# A nanobody against a helical face of a rubrerythrin-domain protein

The nanobody covers a helical surface of a rubrerythrin diiron-binding domain-containing protein from Chloroflexota. Acidic and basic side chains are scattered across this face, interrupted by patches of alanine, methionine and aromatic residues.

Target sequence: MDWLSFLKIMAMEEHAARAKYQLAMDLAEDQELKAFFERLRDEEAFHAQFLEGEYEKLEKKLAAQG

Starting nanobody: QVQLQESGGGSVQPGGSLTLSCAASGYAFRRYAMGWFRQAPGKENEGVAAITSVFGVTTYADSVKGRFTISRDNAKDTVYLRMNSLKPEDTAIYYCASGDYMSDGPRRYDYWGQGTQVTVSS

Predicted complex (target, then binder):
Amino acid sequence: MDWLSFLKIMAMEEHAARAKYQLAMDLAEDQELKAFFERLRDEEAFHAQFLEGEYEKLEKKLAAQG
Amino acid sequence: QVQLQESGGGSVQPGGSLTLSCAASGYAFRRYAMGWFRQAPGKENEGVAAITSVFGVTTYADSVKGRFTISRDNAKDTVYLRMNSLKPEDTAIYYCASGDYMSDGPRRYDYWGQGTQVTVSS
Repeated sequence: MDWLSFLKIMAMEEHAARAKYQLAMDLAEDQELKAFFERLRDEEAFHAQFLEGEYEKLEKKLAAQG
Repeated sequence: QVQLQESGGGSVQPGGSLTLSCAASGYAFRRYAMGWFRQAPGKENEGVAAITSVFGVTTYADSVKGRFTISRDNAKDTVYLRMNSLKPEDTAIYYCASGDYMSDGPRRYDYWGQGTQVTVSS
């Protein structure tokens, strides 16, 4: 597995986790539990966006080497 | 000196279509998530759609799913909102926003446009 593929897979897994926490947040009735899932959703969204950025950085670096 | 400028707003009849554009400048647009928000008179700012920077992962408010499509063109530093099957309830000022990650919360976005009016006549 090359590192570009690894970063893309990890980013998409973070997006999937974000979507699962969004569902959990929507279903939770307890406000403290909703806030807990909201925080986790936002953390996964941040991780996903960070990984997308790292993917692009690596992609550009490898293209410059070719 | 970050600037986001919306365009494409206007008046349409129910069932009509509009496409909004948001041109970005003064920063590295391709590194940011983008969102569209709307605010009707007397209502809170509502998240409509968001899209991630590189892979273009999208989210939509339930009220617009299947009718609206967010997209972006990183070569043109522009984000779009294609709106089909418009309803009177879609009448609002629409804002584009830029932030570190996609969110339905307006407080998560650092940079905002000035807004463009969309009016769907009843």

At the outset, the nanobody's CDR2 loop lies against the target around His15 and Glu52, CDR3 covers the area around Asp42 and Phe46, and CDR1 reaches Glu56 and Lys57. Numbering is sequential along each chain and follows no antibody scheme.

Nothing here has been assayed: all structures and effects on binding are a model's predictions. Each mutant is made from, and compared with, the baseline, meaning the best design so far.

## Tyr32Arg

With Tyr32Arg in CDR1, predicted binding is stronger, and the mutant becomes the baseline. Both side chains only graze the target's Gln49. Elsewhere, binder Arg30 loses its salt bridge to target Glu56, and binder Arg31 comes near the like-charged target Lys60. Neither shift looks helpful, so the contacts do not explain the gain.

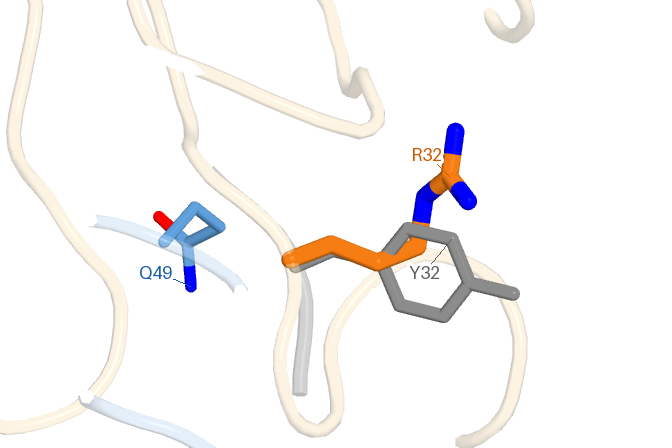
Tyr32Arg, with the old side chain in gray, the new one in orange and the target's Gln49 in blue. Here and below, any dashes link polar atoms that lie close in one sampled model; a bond that most other predictions lack is treated as absent in the text.

## Val54Ile and Val57Gly

Predicted affinity falls with Val54Ile and Val57Gly in CDR2, and neither is kept. Ile54 preserves the contacts with target Glu52 and Glu56 and also reaches Tyr55. Gly57, having no side chain, gives up the valine's fit against target Met12 and His15. Binder Arg31 also loses its salt bridge to Glu56. These losses may outweigh what the isoleucine adds.

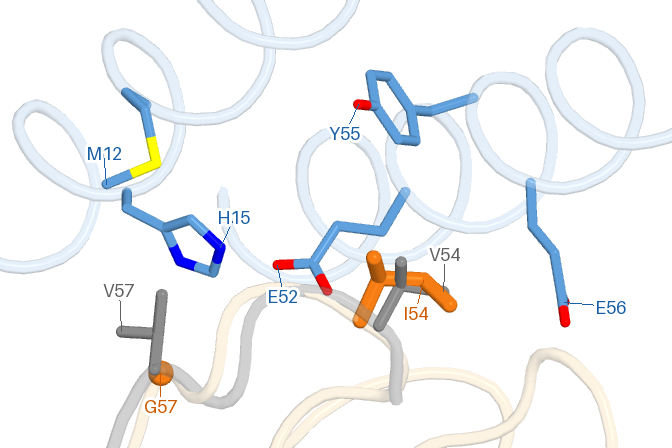
Val54Ile and Val57Gly beside target Met12, His15, Glu52, Tyr55 and Glu56.

## Ser53Glu, Phe55Arg and Ser103Gln

Combining Ser53Glu, Phe55Arg and Ser103Gln gives a far poorer predicted binder, so the baseline stands. The mutant cannot be placed reliably on the target. In the baseline, Ser53 hydrogen-bonds to target Gln49, Phe55 nestles among target Lys8, Ala11, Glu52 and Tyr55, and Ser103 is peripheral. Putting charges into the closely fitted CDR2 loop is a plausible cause.

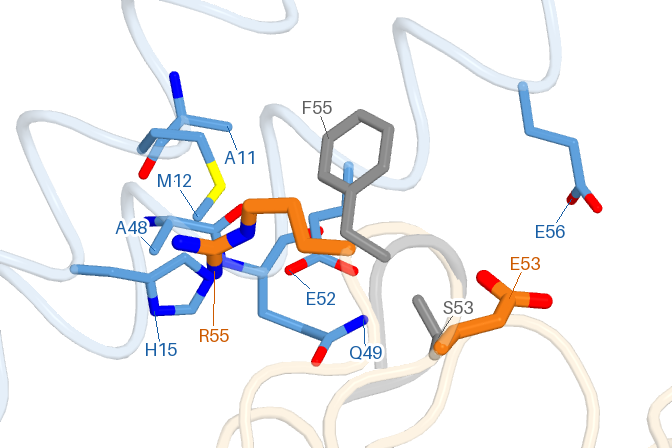
Phe55Arg and Ser53Glu overlaid on the baseline pose, near target Ala11, Met12, His15, Gln49 and Glu52.

## Arg32Tyr and Met102Leu

The reversal Arg32Tyr, paired with Met102Leu in CDR3, makes predicted binding weaker, and the baseline is retained. Tyr32 brushes target Gln49 and Leu102 rests on target Arg18, much as their predecessors do. Binder Thr52 settles against target Glu52, but binder Arg31 loses its hold on target Glu56 and Lys57. Undoing the earlier gain could explain the result without any harm from leucine.

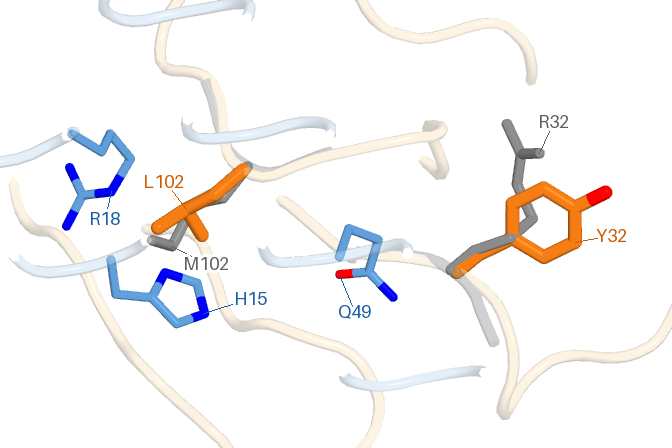
Met102Leu and Arg32Tyr with target His15, Arg18 and Gln49.

## Ser53Ala, Tyr101Asn and Ser103Arg

Predicted affinity falls sharply with Ser53Ala, Tyr101Asn and Ser103Arg, which are dropped. No dependable pose emerges, so only the old contacts offer clues. Alanine lacks the hydroxyl that bonds to target Gln49, and asparagine is probably too small to replace a ring lying across target Asp42, Ala45 and Phe46. Arg103 could also be repelled by the target's Arg41.

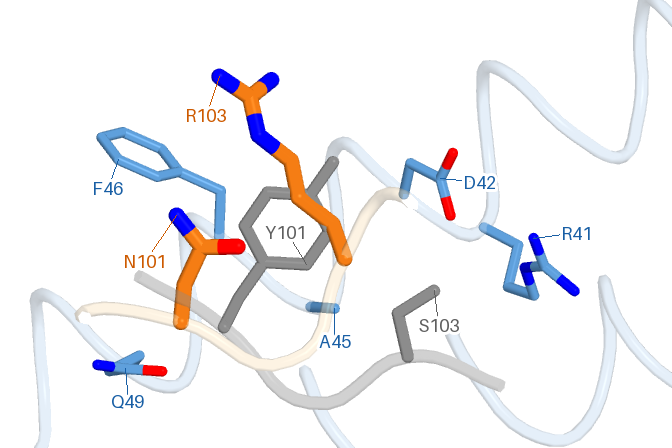
Tyr101Asn and Ser103Arg near target Arg41, Asp42, Ala45, Phe46 and Gln49.

## Met102Phe

Met102Phe alone yields a poorer predicted binder, and methionine stays. The ring maintains contact with target Arg18 and adds Ala45, while binder Thr52 gains contact with target Glu52. However, binder Tyr101 no longer rests against target Asp42. The stiffer, bulkier side chain may win its extra contact at its neighbor's expense.

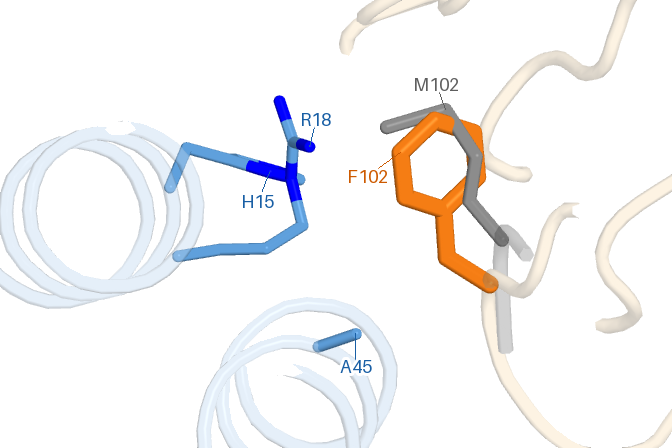
Met102Phe beside target His15, Arg18 and Ala45.

## Arg32His and Phe55His

With Arg32His and Phe55His, predicted binding is much weaker, and the baseline holds. The mutant's position on the target is uncertain. Histidine is aromatic but smaller and more polar than phenylalanine, so it may fit poorly between target Ala11 and Tyr55. Losing the favorable Arg32 may contribute too.

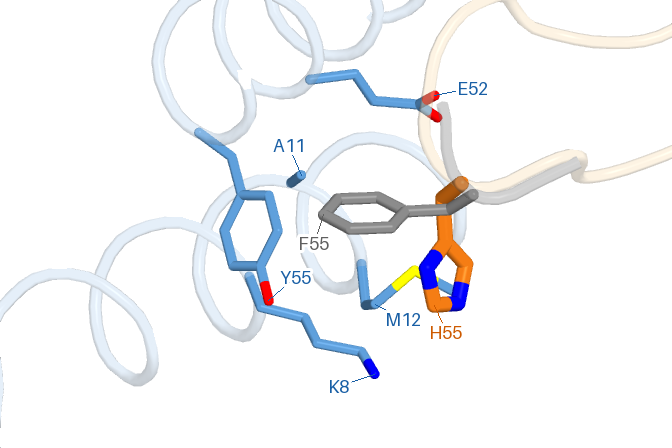
Phe55His superimposed on the baseline pose, among target Lys8, Ala11, Met12, Glu52 and Tyr55.

## Thr52Ser and Asp100Arg

Predicted affinity rises with Thr52Ser and Asp100Arg, and both enter the baseline. Ser52 keeps the hydrogen bond to target Glu52 while giving up threonine's contact with target His15. Arg100 skims target Phe46 as well as the Gln49 that aspartate brushes, and binder Met102 comes away from target Arg18. Replacing a negative charge with a positive one may suit the acidic residues on this helix, but no new salt bridge appears and neither change is tested alone.

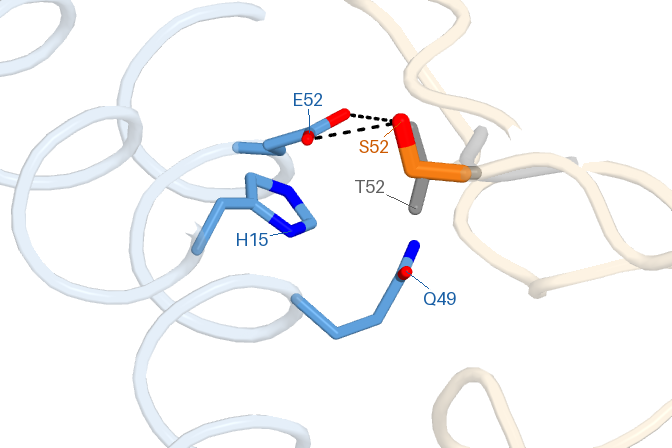
Thr52Ser with target His15, Gln49 and Glu52.

## Ser52Asn, Phe55Leu and Arg100Lys

The mutant carrying Ser52Asn, Phe55Leu and Arg100Lys is a much poorer predicted binder and is set aside. It has no trustworthy pose. Lysine conserves the charge at position 100, which points tentatively to CDR2. Asparagine may disturb the hydrogen bond to target Glu52, and leucine lacks the flat ring that now contacts target Lys8, Ala11, Met12, Glu52 and Tyr55.

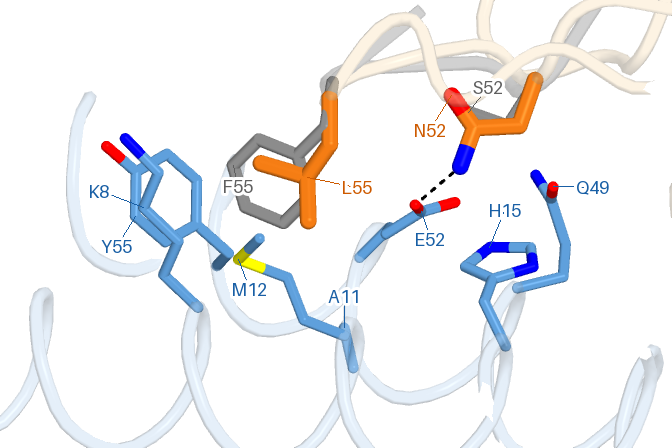
Phe55Leu and Ser52Asn near target Lys8, Ala11, Met12, His15, Glu52 and Tyr55.

## Ala33Thr

Ala33Thr in CDR1 leaves predicted binding about the same, and alanine is retained. The new hydroxyl turns a glancing contact with target Gln49 into a hydrogen bond, and binder Met102 returns to target Arg18. A new hydrogen bond need not bring a net gain, perhaps because both partners must first give up bonds to water.

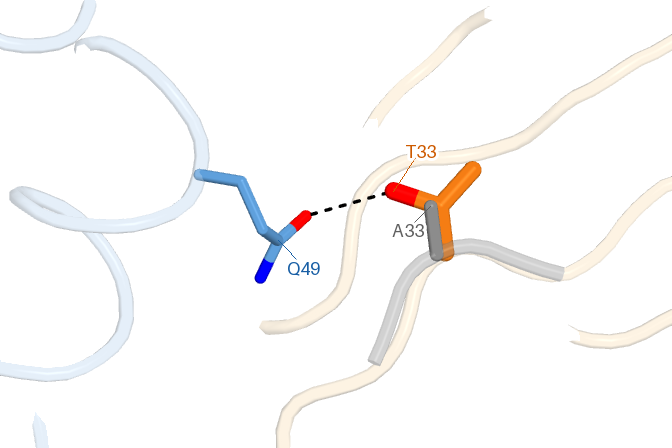
Ala33Thr beside target Gln49.

## Gly56Lys, Thr59Ile and Gly105Asp

Together, Gly56Lys, Thr59Ile and Gly105Asp make a better predicted binder, and all are carried forward. Ile59 leans on target Arg18, which threonine hardly reaches, and binder Val54 gains contact with target Tyr55. Lys56, like the glycine, only skirts target Glu52. Asp105 brings a previously unengaged position near the like-charged target Glu38. Isoleucine against the arginine's hydrocarbon stem is a plausible source of the gain, though no mutant isolates it.

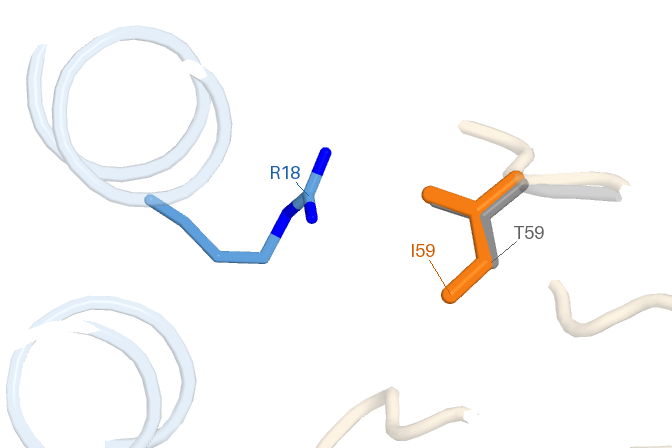
Thr59Ile beside target Arg18.

## Ser52His and Phe55Leu

Predicted binding is far weaker with Ser52His and Phe55Leu, and neither is adopted. The complex cannot be modelled with confidence. Histidine may be too large for the spot where serine bonds to target Glu52, and leucine again removes the ring next to target Met12 and Tyr55. Both Phe55Leu mutants also enlarge binder residue 52, so the effects remain entangled.

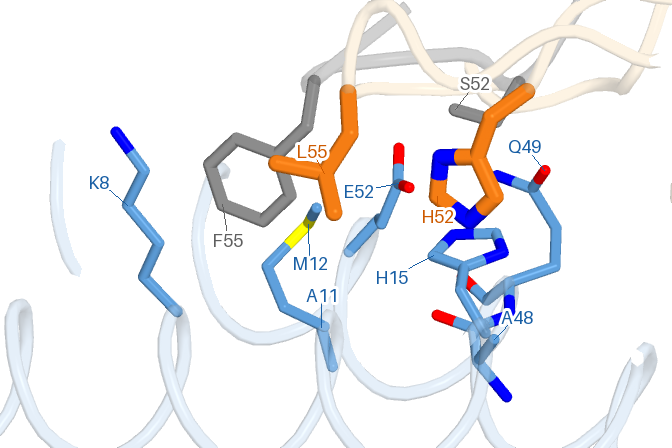
Phe55Leu and Ser52His laid over the baseline pose, with target Lys8, Ala11, Met12, His15 and Glu52.

## Arg31Phe, Ser52Gly and Tyr101His

When Arg31Phe, Ser52Gly and Tyr101His are combined, predicted affinity falls steeply, leaving the baseline in place. The new contacts are unknown because the pose is unreliable. By now binder Arg31 has only faint contacts to lose. Likelier costs are the serine hydroxyl that bonds to target Glu52 and the tyrosine's broad cover of target Asp42, Ala45 and Phe46.

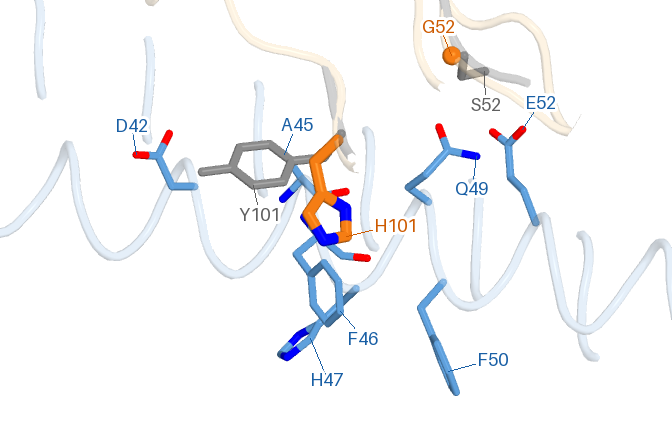
Tyr101His and Ser52Gly overlaid on the baseline pose, near target Asp42, Ala45, Phe46, Gln49 and Glu52.

## Ser52Thr, Val57Arg and Arg107Lys

Ser52Thr, Val57Arg and Arg107Lys give weaker predicted binding and are not kept. Thr52 still bonds to target Glu52 and regains His15, Arg57 takes over the valine's contacts with target Met12 and His15, and Lys107 loses a marginal contact with target Glu38. The contacts offer no clear cause, although a long, charged side chain may suit the Met12 patch less well than valine.

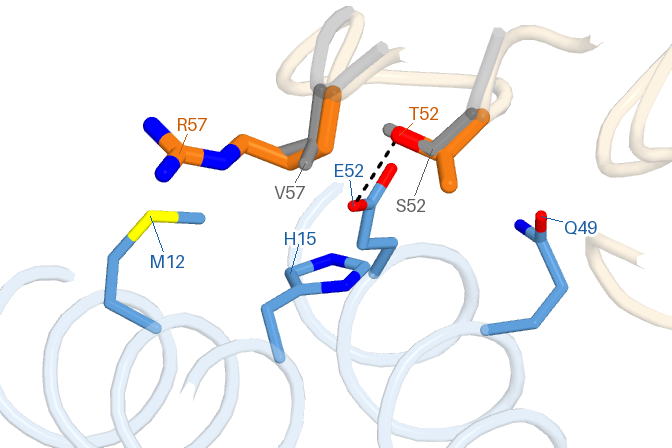
Val57Arg and Ser52Thr with target Met12, His15, Gln49 and Glu52.

## Arg31His, Phe55Val and Tyr101Lys

A far poorer predicted binder results from Arg31His, Phe55Val and Tyr101Lys, so the baseline is unchanged. No convincing placement is found. Besides altering the lightly engaged position 31, this mutant removes the aromatic contacts of both CDR2 and CDR3. Valine probably cannot span the space between target Ala11 and Tyr55, and flexible lysine offers no flat face to target Ala45 and Phe46.

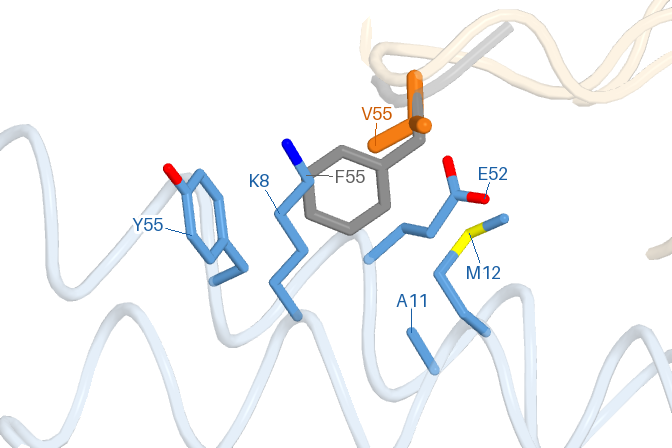
Phe55Val superimposed on the baseline pose, among target Lys8, Ala11, Met12, Glu52 and Tyr55.

## Arg31Trp, Arg100Trp and Tyr101Phe

With Arg31Trp, Arg100Trp and Tyr101Phe, predicted affinity falls a long way, and the mutant is discarded. Trp31 lies more fully against target Gly53, Glu56 and Lys57 than arginine does, Trp100 grazes only target Gln49, and Phe101 keeps the tyrosine's partners. Binder Met102 regains target Arg18, while binder Arg30 nears the like-charged target Lys60. These contacts do not account for so large a drop. Losing two positive charges or the tyrosine hydroxyl may matter.

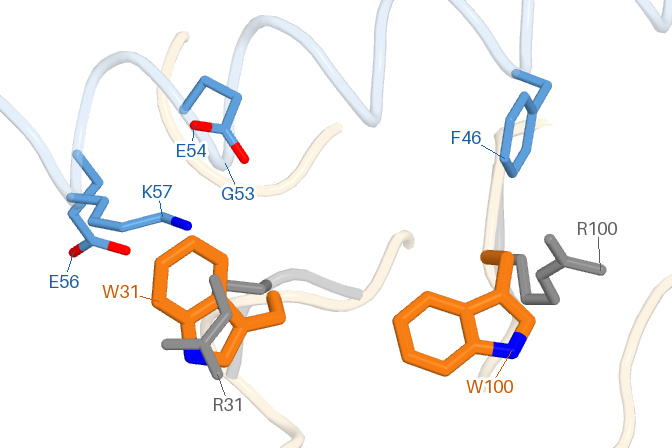
Arg31Trp and Arg100Trp near target Phe46, Gly53, Glu54, Glu56 and Lys57.

## Ile59Tyr and Tyr101Glu

Predicted binding is much weaker after Ile59Tyr and Tyr101Glu, and both are dropped. Tyr59 retains only a trace of the isoleucine's contact with target Arg18. Glu101 still meets target Ala45 and Phe46 but loses Asp42, as might be expected of two carboxylates that repel each other. Either change could contribute.

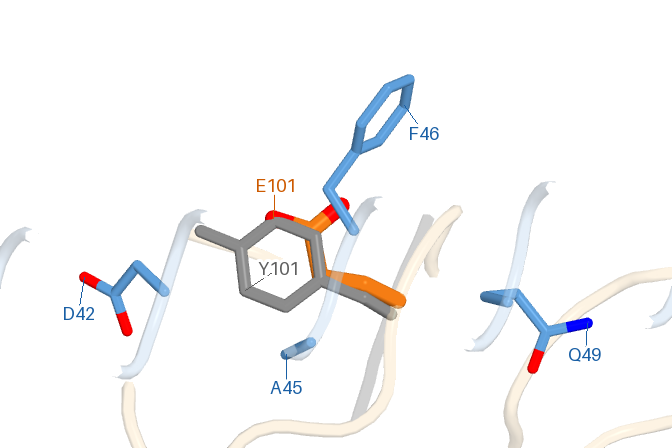
Tyr101Glu with target Asp42, Ala45, Phe46 and Gln49.

## Arg31Asn

Predicted affinity is essentially unchanged by Arg31Asn, so arginine stays. Asparagine keeps the light contacts with target Gln49, Gly53 and Glu56 and loses the one with Lys57. In this baseline, position 31 appears to need neither the length nor the charge of arginine.

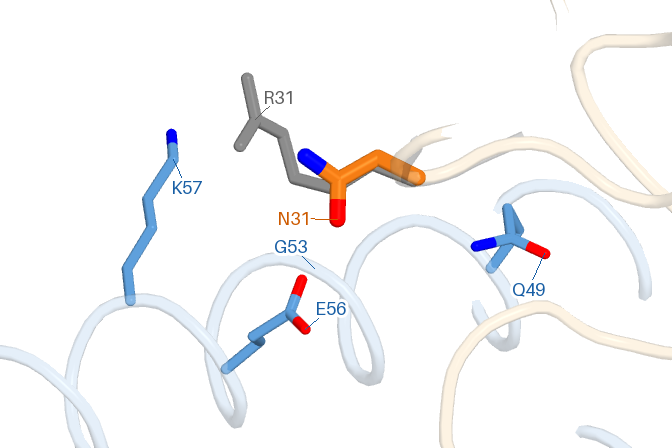
Arg31Asn beside target Gln49, Gly53, Glu56 and Lys57.

## The resulting design

The best design carries Tyr32Arg, Thr52Ser, Gly56Lys, Thr59Ile, Asp100Arg and Gly105Asp. It is a far better predicted binder than the starting nanobody, and its interface is modelled with confidence.

Final nanobody: QVQLQESGGGSVQPGGSLTLSCAASGYAFRRRAMGWFRQAPGKENEGVAAISSVFKVTIYADSVKGRFTISRDNAKDTVYLRMNSLKPEDTAIYYCASGRYMSDDPRRYDYWGQGTQVTVSS

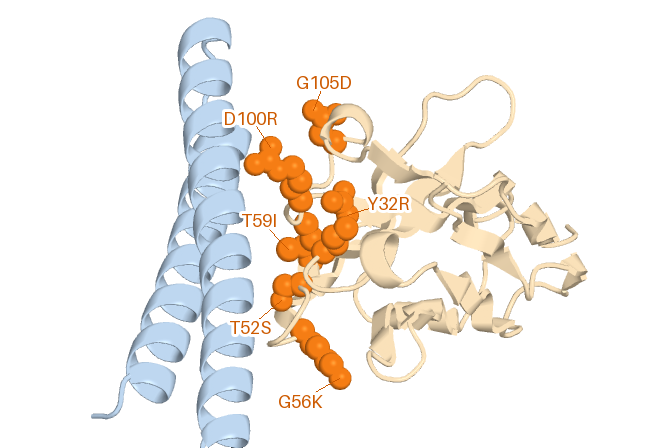
The whole final complex, with the target in pale blue, the binder in pale orange and the side chains that differ from the start as orange spheres.

## What this target wants from a binder

The predictions favor two aromatic anchors. Binder Phe55 sits among target Lys8, Ala11, Met12, Glu52 and Tyr55, and binder Tyr101 covers target Asp42, Ala45 and Phe46. Every mutant that replaces either is a far poorer predicted binder, although each also carries other changes.

In CDR2, the favored pattern is small hydroxyl-bearing residues alongside branched hydrophobic ones. Target Glu52 receives hydrogen bonds from binder Ser52 and the backbone of residues 53 to 55, while binder Ser53 also bonds to target Gln49. Binder Val54 meets target Tyr55 and Glu56, Val57 covers target Met12 and His15, and Ile59 rests on target Arg18.

In CDR3, binder Asp104 and Arg108 form salt bridges with target Arg41 and Asp42, respectively, in both the starting and final models, though no mutant tests them. Arginine is favored over tyrosine at binder position 32, and arginine at 100 is part of a favorable pair of changes, despite scant direct contact at either site.

The predictions argue against replacing the anchors and against phenylalanine at binder position 102. More tentatively, they disfavor larger residues at 52 and glycine or arginine at 57. Asparagine at 31 and threonine at 33 are tolerated. Above all, they favor preserving the fit around the anchors over simply adding contacts, since an extra ring or hydrogen bond does not reliably raise predicted affinity.